Scientist: The target is a SnoaL-like domain-containing protein from Campylobacter jejuni, possibly just one domain of it: MLNDNFVLEDPVVKRIEGKDKCLLAMQNIFKSCKELNFSAKNIFQDKDTTFIEFILMLDGIRLEGVDIIEWKDGKIVELRAYLDTQNKN

The starting minibinder is: MSKEKALESLERIKNKVLNFIRELRSEVKSEKIKESLDNTLEFAEENYEEGKEEIEGAKSDEEALRRLAIHAAKILSIAIIALRQYEEDQNQ

Co-folded model of the target and the binder:
Amino acid sequence: MLNDNFVLEDPVVKRIEGKDKCLLAMQNIFKSCKELNFSAKNIFQDKDTTFIEFILMLDGIRLEGVDIIEWKDGKIVELRAYLDTQNKN
Amino acid sequence: MSKEKALESLERIKNKVLNFIRELRSEVKSEKIKESLDNTLEFAEENYEEGKEEIEGAKSDEEALRRLAIHAAKILSIAIIALRQYEEDQNQ
């Protein structure tokens, strides 16, 4: 059984290094699925829009994509996902 | 991946993410940020219900896996958002 090795590669997680409880809770998320890994390659913010470029490892498959999050008054009002699932030629 | 396994995976991811957000919320001081985390948690729940319906309607194993990947990515990004909301509170 892969025990993994998911470490969230995300600037937010690194900034809260003293929060072992939160890190452990995130590790428990990723132990819930066989070979699940989610990495935020880049996170950008432009006004009320957040962009998360990610790599997802799921069931032995590596996928890349972008989640776009729209905000209004400090709350999420929309999330759009664009996933590149094609095999490399 | 079968439809059944995809539904199981999405439910496990959802449950762990919801528990994670609730734990973060329990440590937040700002009432405004608590409200933001409640909104974030609702969004994760809504995405799960949408993903469950889409996976249930999948017509092939490939389609079920693709729909799982889309909704898992959304829910996991919502977990990252919750972390950033938590960090905002801790830096005040």

What is the site like?

Colleague: It is a largely hydrophobic surface of strands and helices, with charged residues such as Asp67. The binder's third helix makes most of the contacts, flanked by the other two. All structures and binding effects here are computed, without experimental testing.

Scientist: What happens to affinity when the binder takes isoleucine 13 to tryptophan, isoleucine 78 to lysine and isoleucine 81 to valine?

Colleague: Predicted affinity falls sharply. These isoleucines touched target Cys33, Leu36, Leu79, Ile69 and Trp71, and the variant cannot be placed reliably. Bulk, added charge or lost packing could each be responsible.

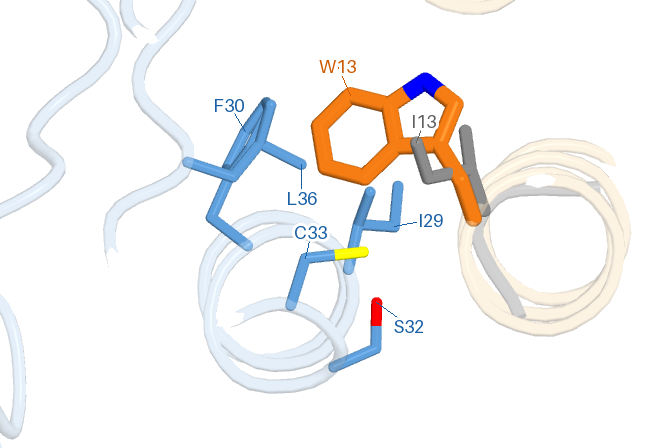
Isoleucine 13 to tryptophan, overlaid on the earlier pose near Cys33 and Leu36, with the old side chain gray, the new orange and target residues blue. Each close-up shows one of several predicted models, with close polar atoms joined by dashes; only those that persist from model to model count as bonds in the text.

Scientist: If alanine 73 to methionine were the only difference, would binding stay the same?

Colleague: No, it is predicted to decrease. Methionine keeps alanine's contact with target Phe54 and reaches Ala81 and Leu83, but may crowd this spot on the third helix.

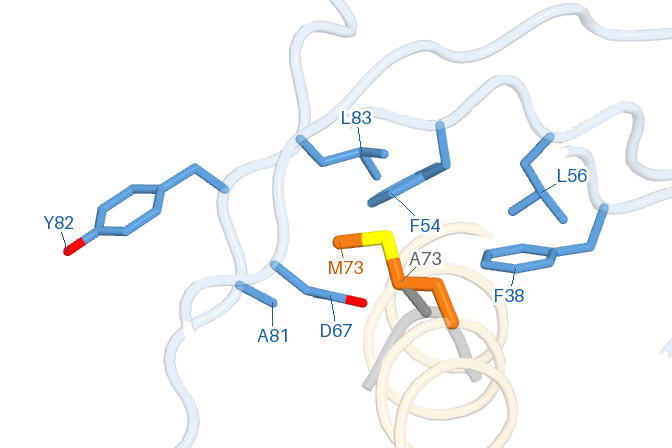
Alanine 73 to methionine, near target Phe54, Ala81 and Leu83.

Scientist: What consequence does alanine 73 to lysine have?

Colleague: Modelled binding becomes much weaker. Lysine keeps target Phe54, adds Leu83 and forms a salt bridge with Asp67, which probably cannot repay burying a long, charged side chain.

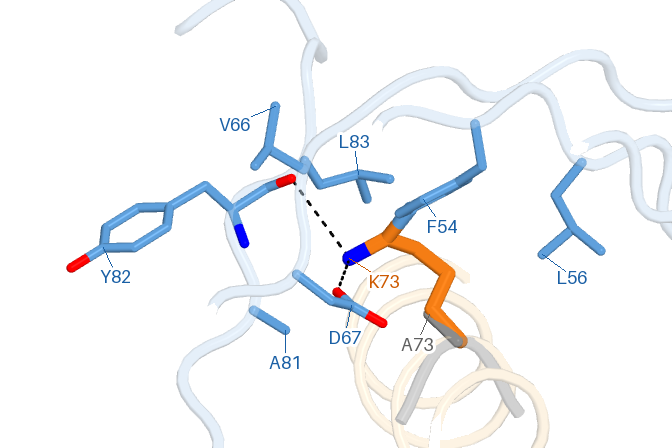
Alanine 73 to lysine, near target Phe54 and Asp67.

Scientist: How would you classify binding with isoleucine 13 to valine plus leucine 76 to isoleucine?

Colleague: Decreased, by prediction. Binder residue 13 loses target Cys33, while residue 76 loses Leu36 but keeps Phe30 and Phe38. This round cannot separate their effects.

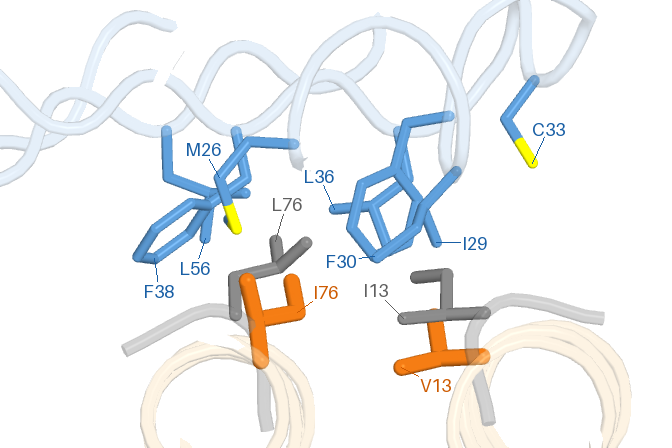
Leucine 76 to isoleucine and isoleucine 13 to valine, near target Phe30, Leu36 and Phe38.

Scientist: Suppose the working design acquires glutamate 23 to tyrosine, alanine 69 to lysine and arginine 84 to lysine. Which way does binding move?

Colleague: Downward, the prediction says. Tyrosine gains target Ala25, and binder Lys69 gains Ile61 and Leu63, bringing charge to a hydrophobic patch. Binder Lys84 lacks arginine's salt bridge to target Asp10 and its Val12 contact.

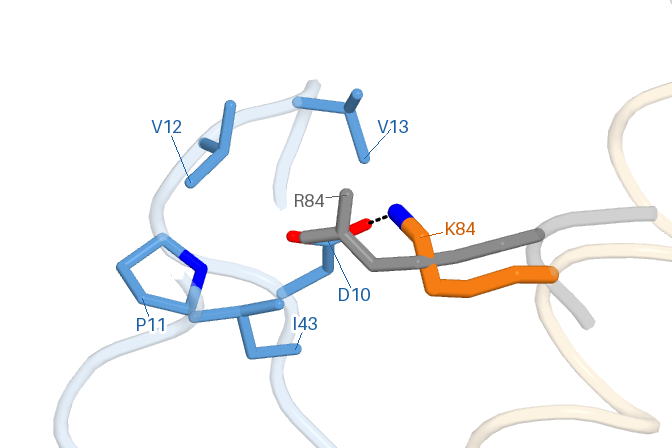
Arginine 84 to lysine, near target Asp10, Val12 and Ile43.

Scientist: Does leucine 76 to valine weaken or strengthen binding?

Colleague: Neither; predicted binding is steady. Valine keeps target Phe30 and Phe38 and trades Leu36 for Met26, so leucine's length seems unnecessary.

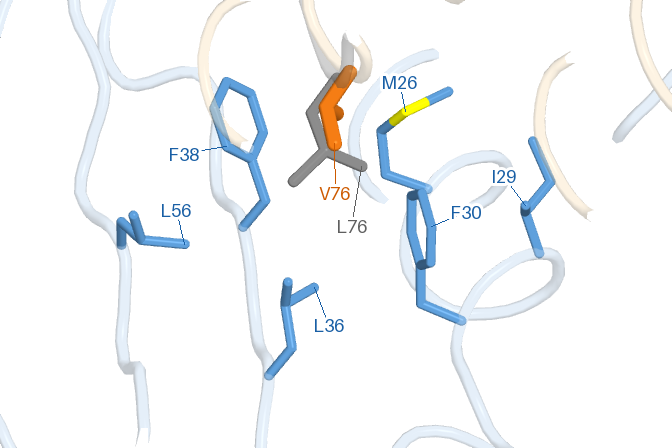
Leucine 76 to valine, near target Met26, Phe30 and Phe38.

Scientist: What happens with leucine 65 to isoleucine?

Colleague: Computed affinity holds about steady. Leucine's contact with target Ile61 disappears, suggesting it contributes little. The starting sequence remains the working design.

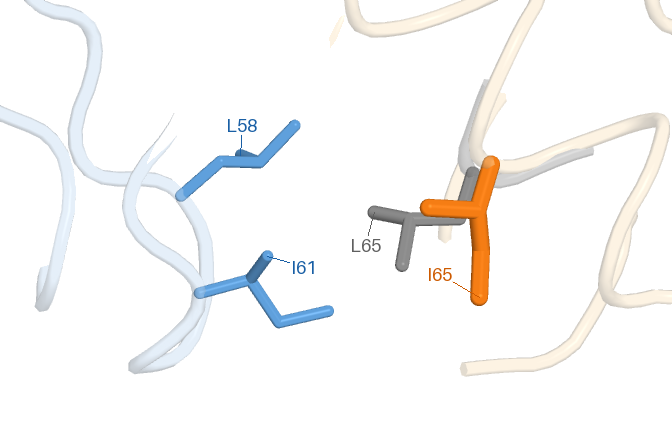
Leucine 65 to isoleucine, near target Leu58 and Ile61.

Scientist: Would binding stay the same with asparagine 39 to valine, alanine 73 to methionine and isoleucine 80 to threonine?

Colleague: No, a large decrease is expected. Valine forfeits asparagine's hydrogen bond to the target's Ile76 backbone, and polar threonine exchanges target Leu8 and Phe38 for Ile52. Methionine, again against target Phe54 and Leu83, was already unfavorable alone.

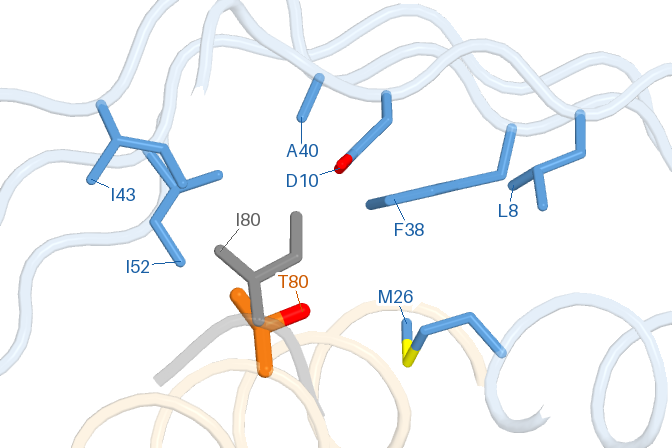
Isoleucine 80 to threonine, near target Leu8, Phe38 and Ile52.

Scientist: What consequence does isoleucine 13 to valine have by itself?

Colleague: Predicted binding becomes stronger, and this is now the working design. Valine keeps target Leu36 and releases Cys33. Binder Arg12 gains a salt bridge to target Glu35, and binder Met1 a backbone hydrogen bond to Asp59, so the first helix may settle better. That implicates binder Ile76 in the earlier pairing.

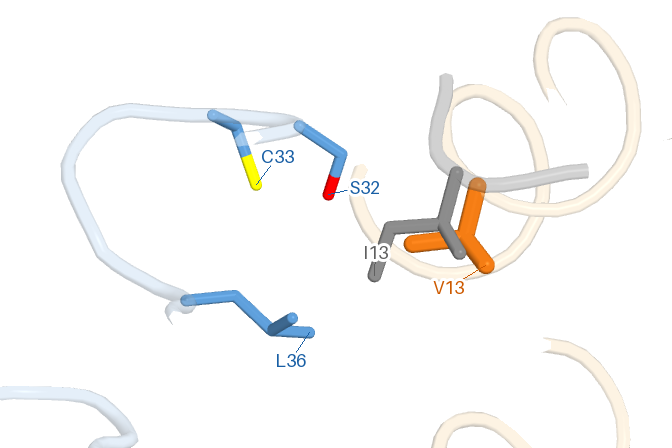
Isoleucine 13 to valine, near target Cys33 and Leu36.

Scientist: How would you classify leucine 65 to phenylalanine, leucine 68 to tyrosine and leucine 76 to tyrosine?

Colleague: Greatly decreased binding, as modelled. Phenylalanine adds target Ile61 and Leu63, binder Tyr68 keeps Leu58, and binder Tyr76 adds Leu36, but binder Met1 loses its hold. The rings may be too bulky together.

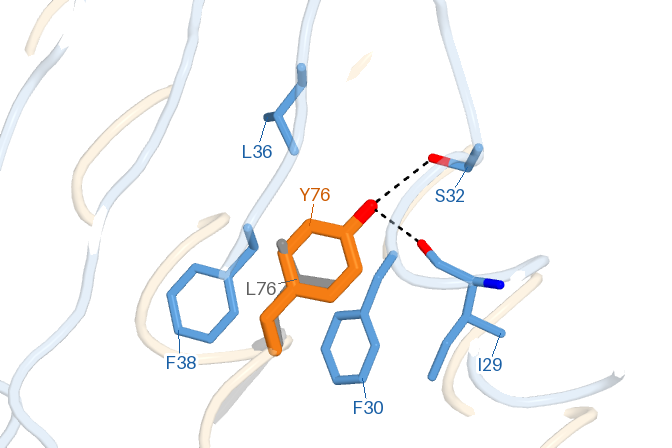
Leucine 76 to tyrosine, near target Phe30, Leu36 and Phe38.

Scientist: Which way would lysine 74 to tyrosine move binding?

Colleague: Steeply downward, by prediction. Lysine lay against target Leu79, Arg80 and Ala81, and with tyrosine no dependable pose emerges. Perhaps a rigid ring cannot fit there.

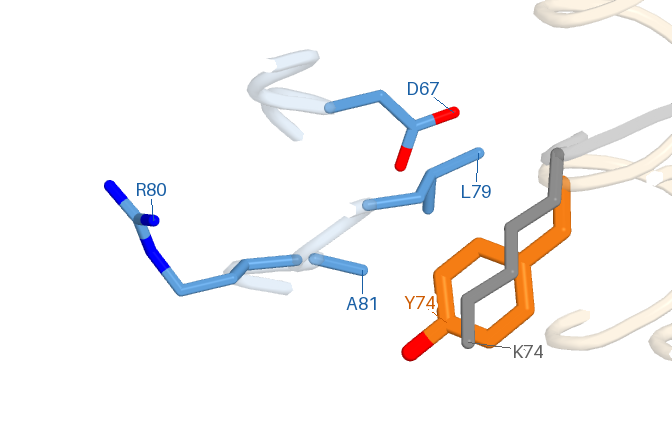
Lysine 74 to tyrosine, near target Leu79, Arg80 and Ala81.

Scientist: Do leucine 65 to lysine, leucine 76 to glycine and glutamine 85 to leucine weaken or strengthen binding?

Colleague: They strengthen predicted binding, and all carry forward. Lysine keeps target Leu58 and adds a salt bridge to Asp59. Leucine rests on target Trp71, which glutamine only grazed. Glycine gives up most packing around target Phe30, which binder Val13 now reaches. No single substitution can take the credit.

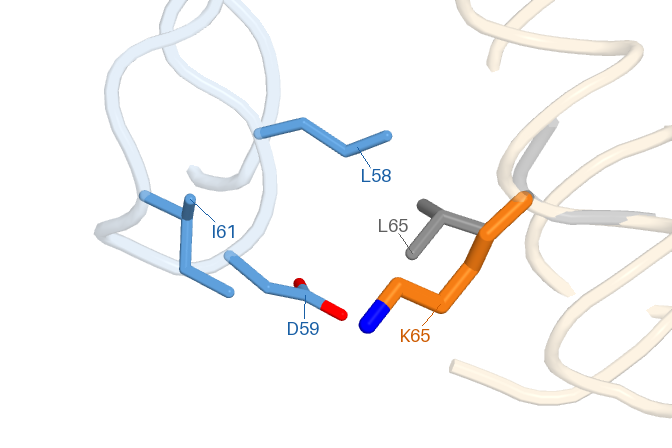
Leucine 65 to lysine, near target Leu58 and Asp59.

Scientist: What happens with leucine 85 to methionine?

Colleague: Expected affinity holds steady, and leucine stays. Both touch target Trp71, which seems to accept either hydrophobic shape.

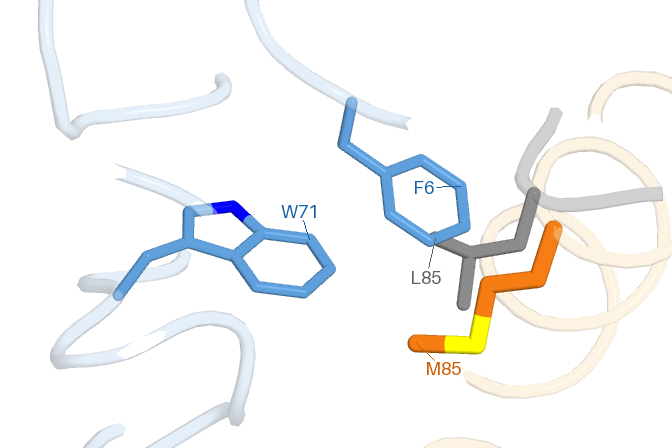
Leucine 85 to methionine, near target Trp71.

Scientist: With only lysine 74 to aspartate, would binding stay the same?

Colleague: Yes, about the same in the prediction, so lysine stays. Aspartate keeps target Leu79, loses Ala81 and sits near the like-charged Asp67. Positive charge appears dispensable here.

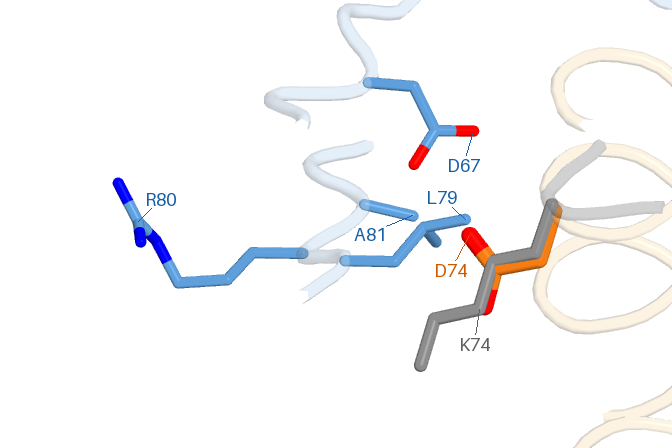
Lysine 74 to aspartate, near target Asp67 and Leu79.

Scientist: What consequence do lysine 65 to glutamate and alanine 73 to glycine have?

Colleague: Computed binding becomes much weaker. Glutamate touches target Ile61 but loses Leu58 and the Asp59 salt bridge. Glycine loses alanine's packing against target Phe38 and Phe54 and may loosen the helix. Either could matter.

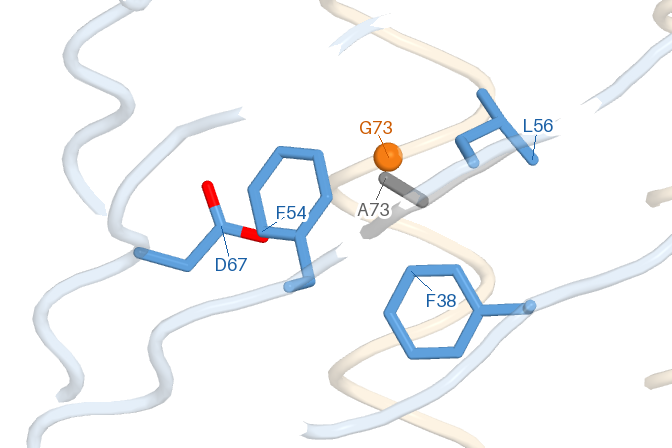
Alanine 73 to glycine, near target Phe38 and Phe54.

Scientist: How would you classify phenylalanine 43 to isoleucine with arginine 84 to leucine?

Colleague: Increased predicted binding, and both join the working design. On the second helix, isoleucine keeps target Ile76 but drops Val77 and Glu78. Leucine only brushes target Ile43, where arginine packed. The contacts do not explain the gain.

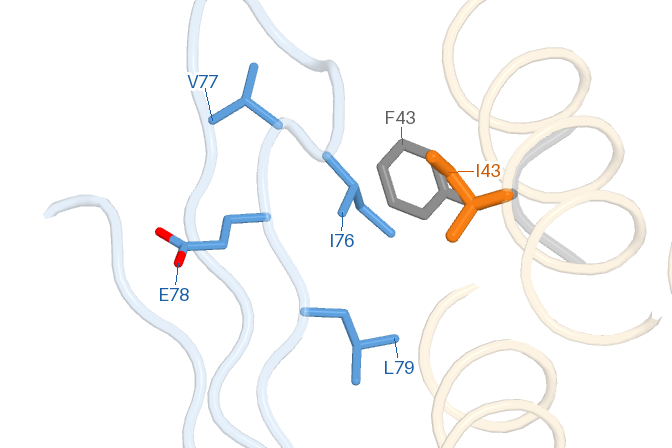
Phenylalanine 43 to isoleucine, near target Ile76, Val77 and Glu78.

Scientist: Which way would lysine 74 to leucine, glycine 76 to alanine and isoleucine 81 to methionine move binding?

Colleague: Downward, as modelled. Leucine adds target Asp67 and Arg80, alanine gains Phe30 and Phe38, and methionine adds Ile69 and Ile76. Binder Ile80 loses target Ala40, so the extra packing may disturb the helix's fit.

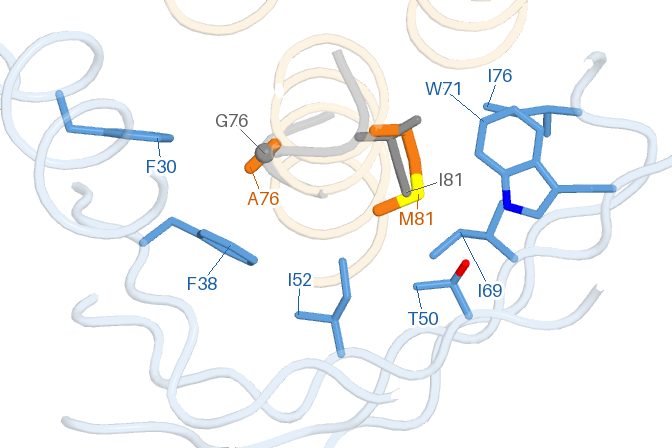
Isoleucine 81 to methionine and glycine 76 to alanine, near target Phe30, Phe38, Ile69 and Trp71.

Scientist: Do methionine 1 to asparagine and alanine 69 to arginine weaken or strengthen binding?

Colleague: They weaken predicted binding. Asparagine loses methionine's contacts with target Glu35, Leu58 and Asp59. Arginine pushes against target Leu63, which alanine hardly reached, and the binder shifts. The lost anchor or the bulky charge could be responsible.

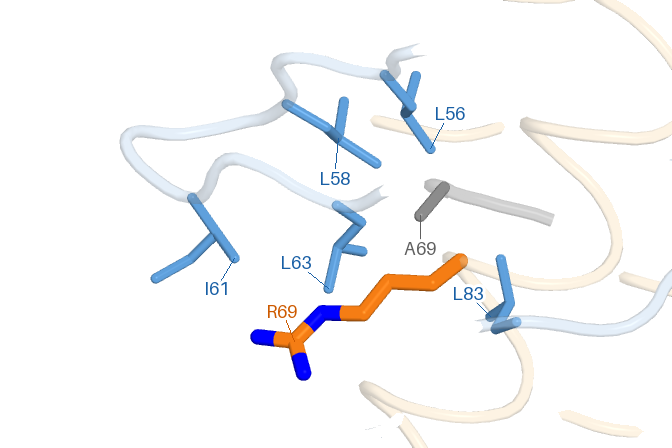
Alanine 69 to arginine, near target Leu58 and Leu63.

Scientist: What happens with glutamate 88 to aspartate?

Colleague: Predicted affinity holds steady, and glutamate stays. Neither makes lasting contact with the target.

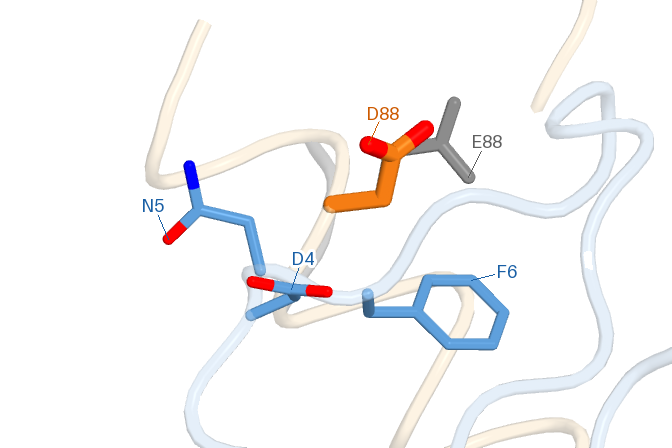
Glutamate 88 to aspartate, near target Asp4, Asn5 and Phe6.

Scientist: Which design is best overall?

Colleague: The one carrying Val13, Ile43, Lys65, Gly76, Leu84 and Leu85. It has a confidently modelled interface and far stronger predicted binding than the start: MSKEKALESLERVKNKVLNFIRELRSEVKSEKIKESLDNTLEIAEENYEEGKEEIEGAKSDEEAKRRLAIHAAKIGSIAIIALLLYEEDQNQ

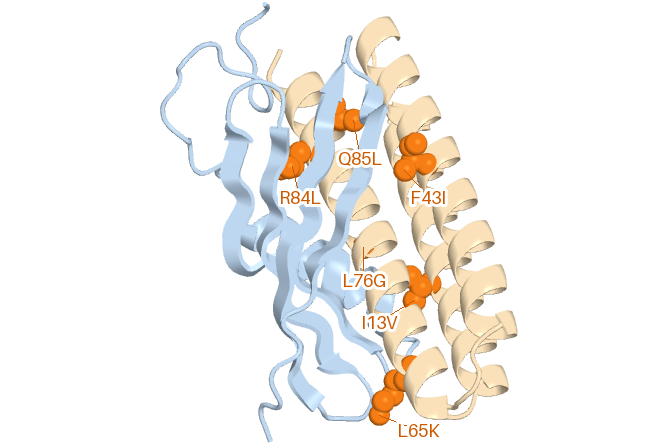
The final complex, with the target pale blue, the binder pale orange and side chains that differ from the start as orange spheres.

Scientist: So what does this target want from a binder?

Colleague: The predictions favor a closely fitting, mostly hydrophobic third helix. Binder Ala73 sits against target Phe38 and Phe54, Ile78 against Leu79, Ile80 against Met26 and Ile52, and Ile81 and Leu85 near Trp71. Binder Ser77 and Asn39 supply hydrogen bonds to target Asp67 and the Ile76 backbone. Binder Met1 rests on target Leu58, while Val17 and Phe20 cover Ile29.

Valine at binder position 13 is the only gain isolated to one substitution. Lys65, Gly76, Leu85, Ile43 and Leu84 are favored only in their groups. The predictions argue against long side chains at binder position 73 and tyrosine at 74 and, less certainly, against positive charge at 69 and aromatic bulk at 13 or 76. Here, added contacts often accompany weaker predicted binding, so fit seems to matter more than size.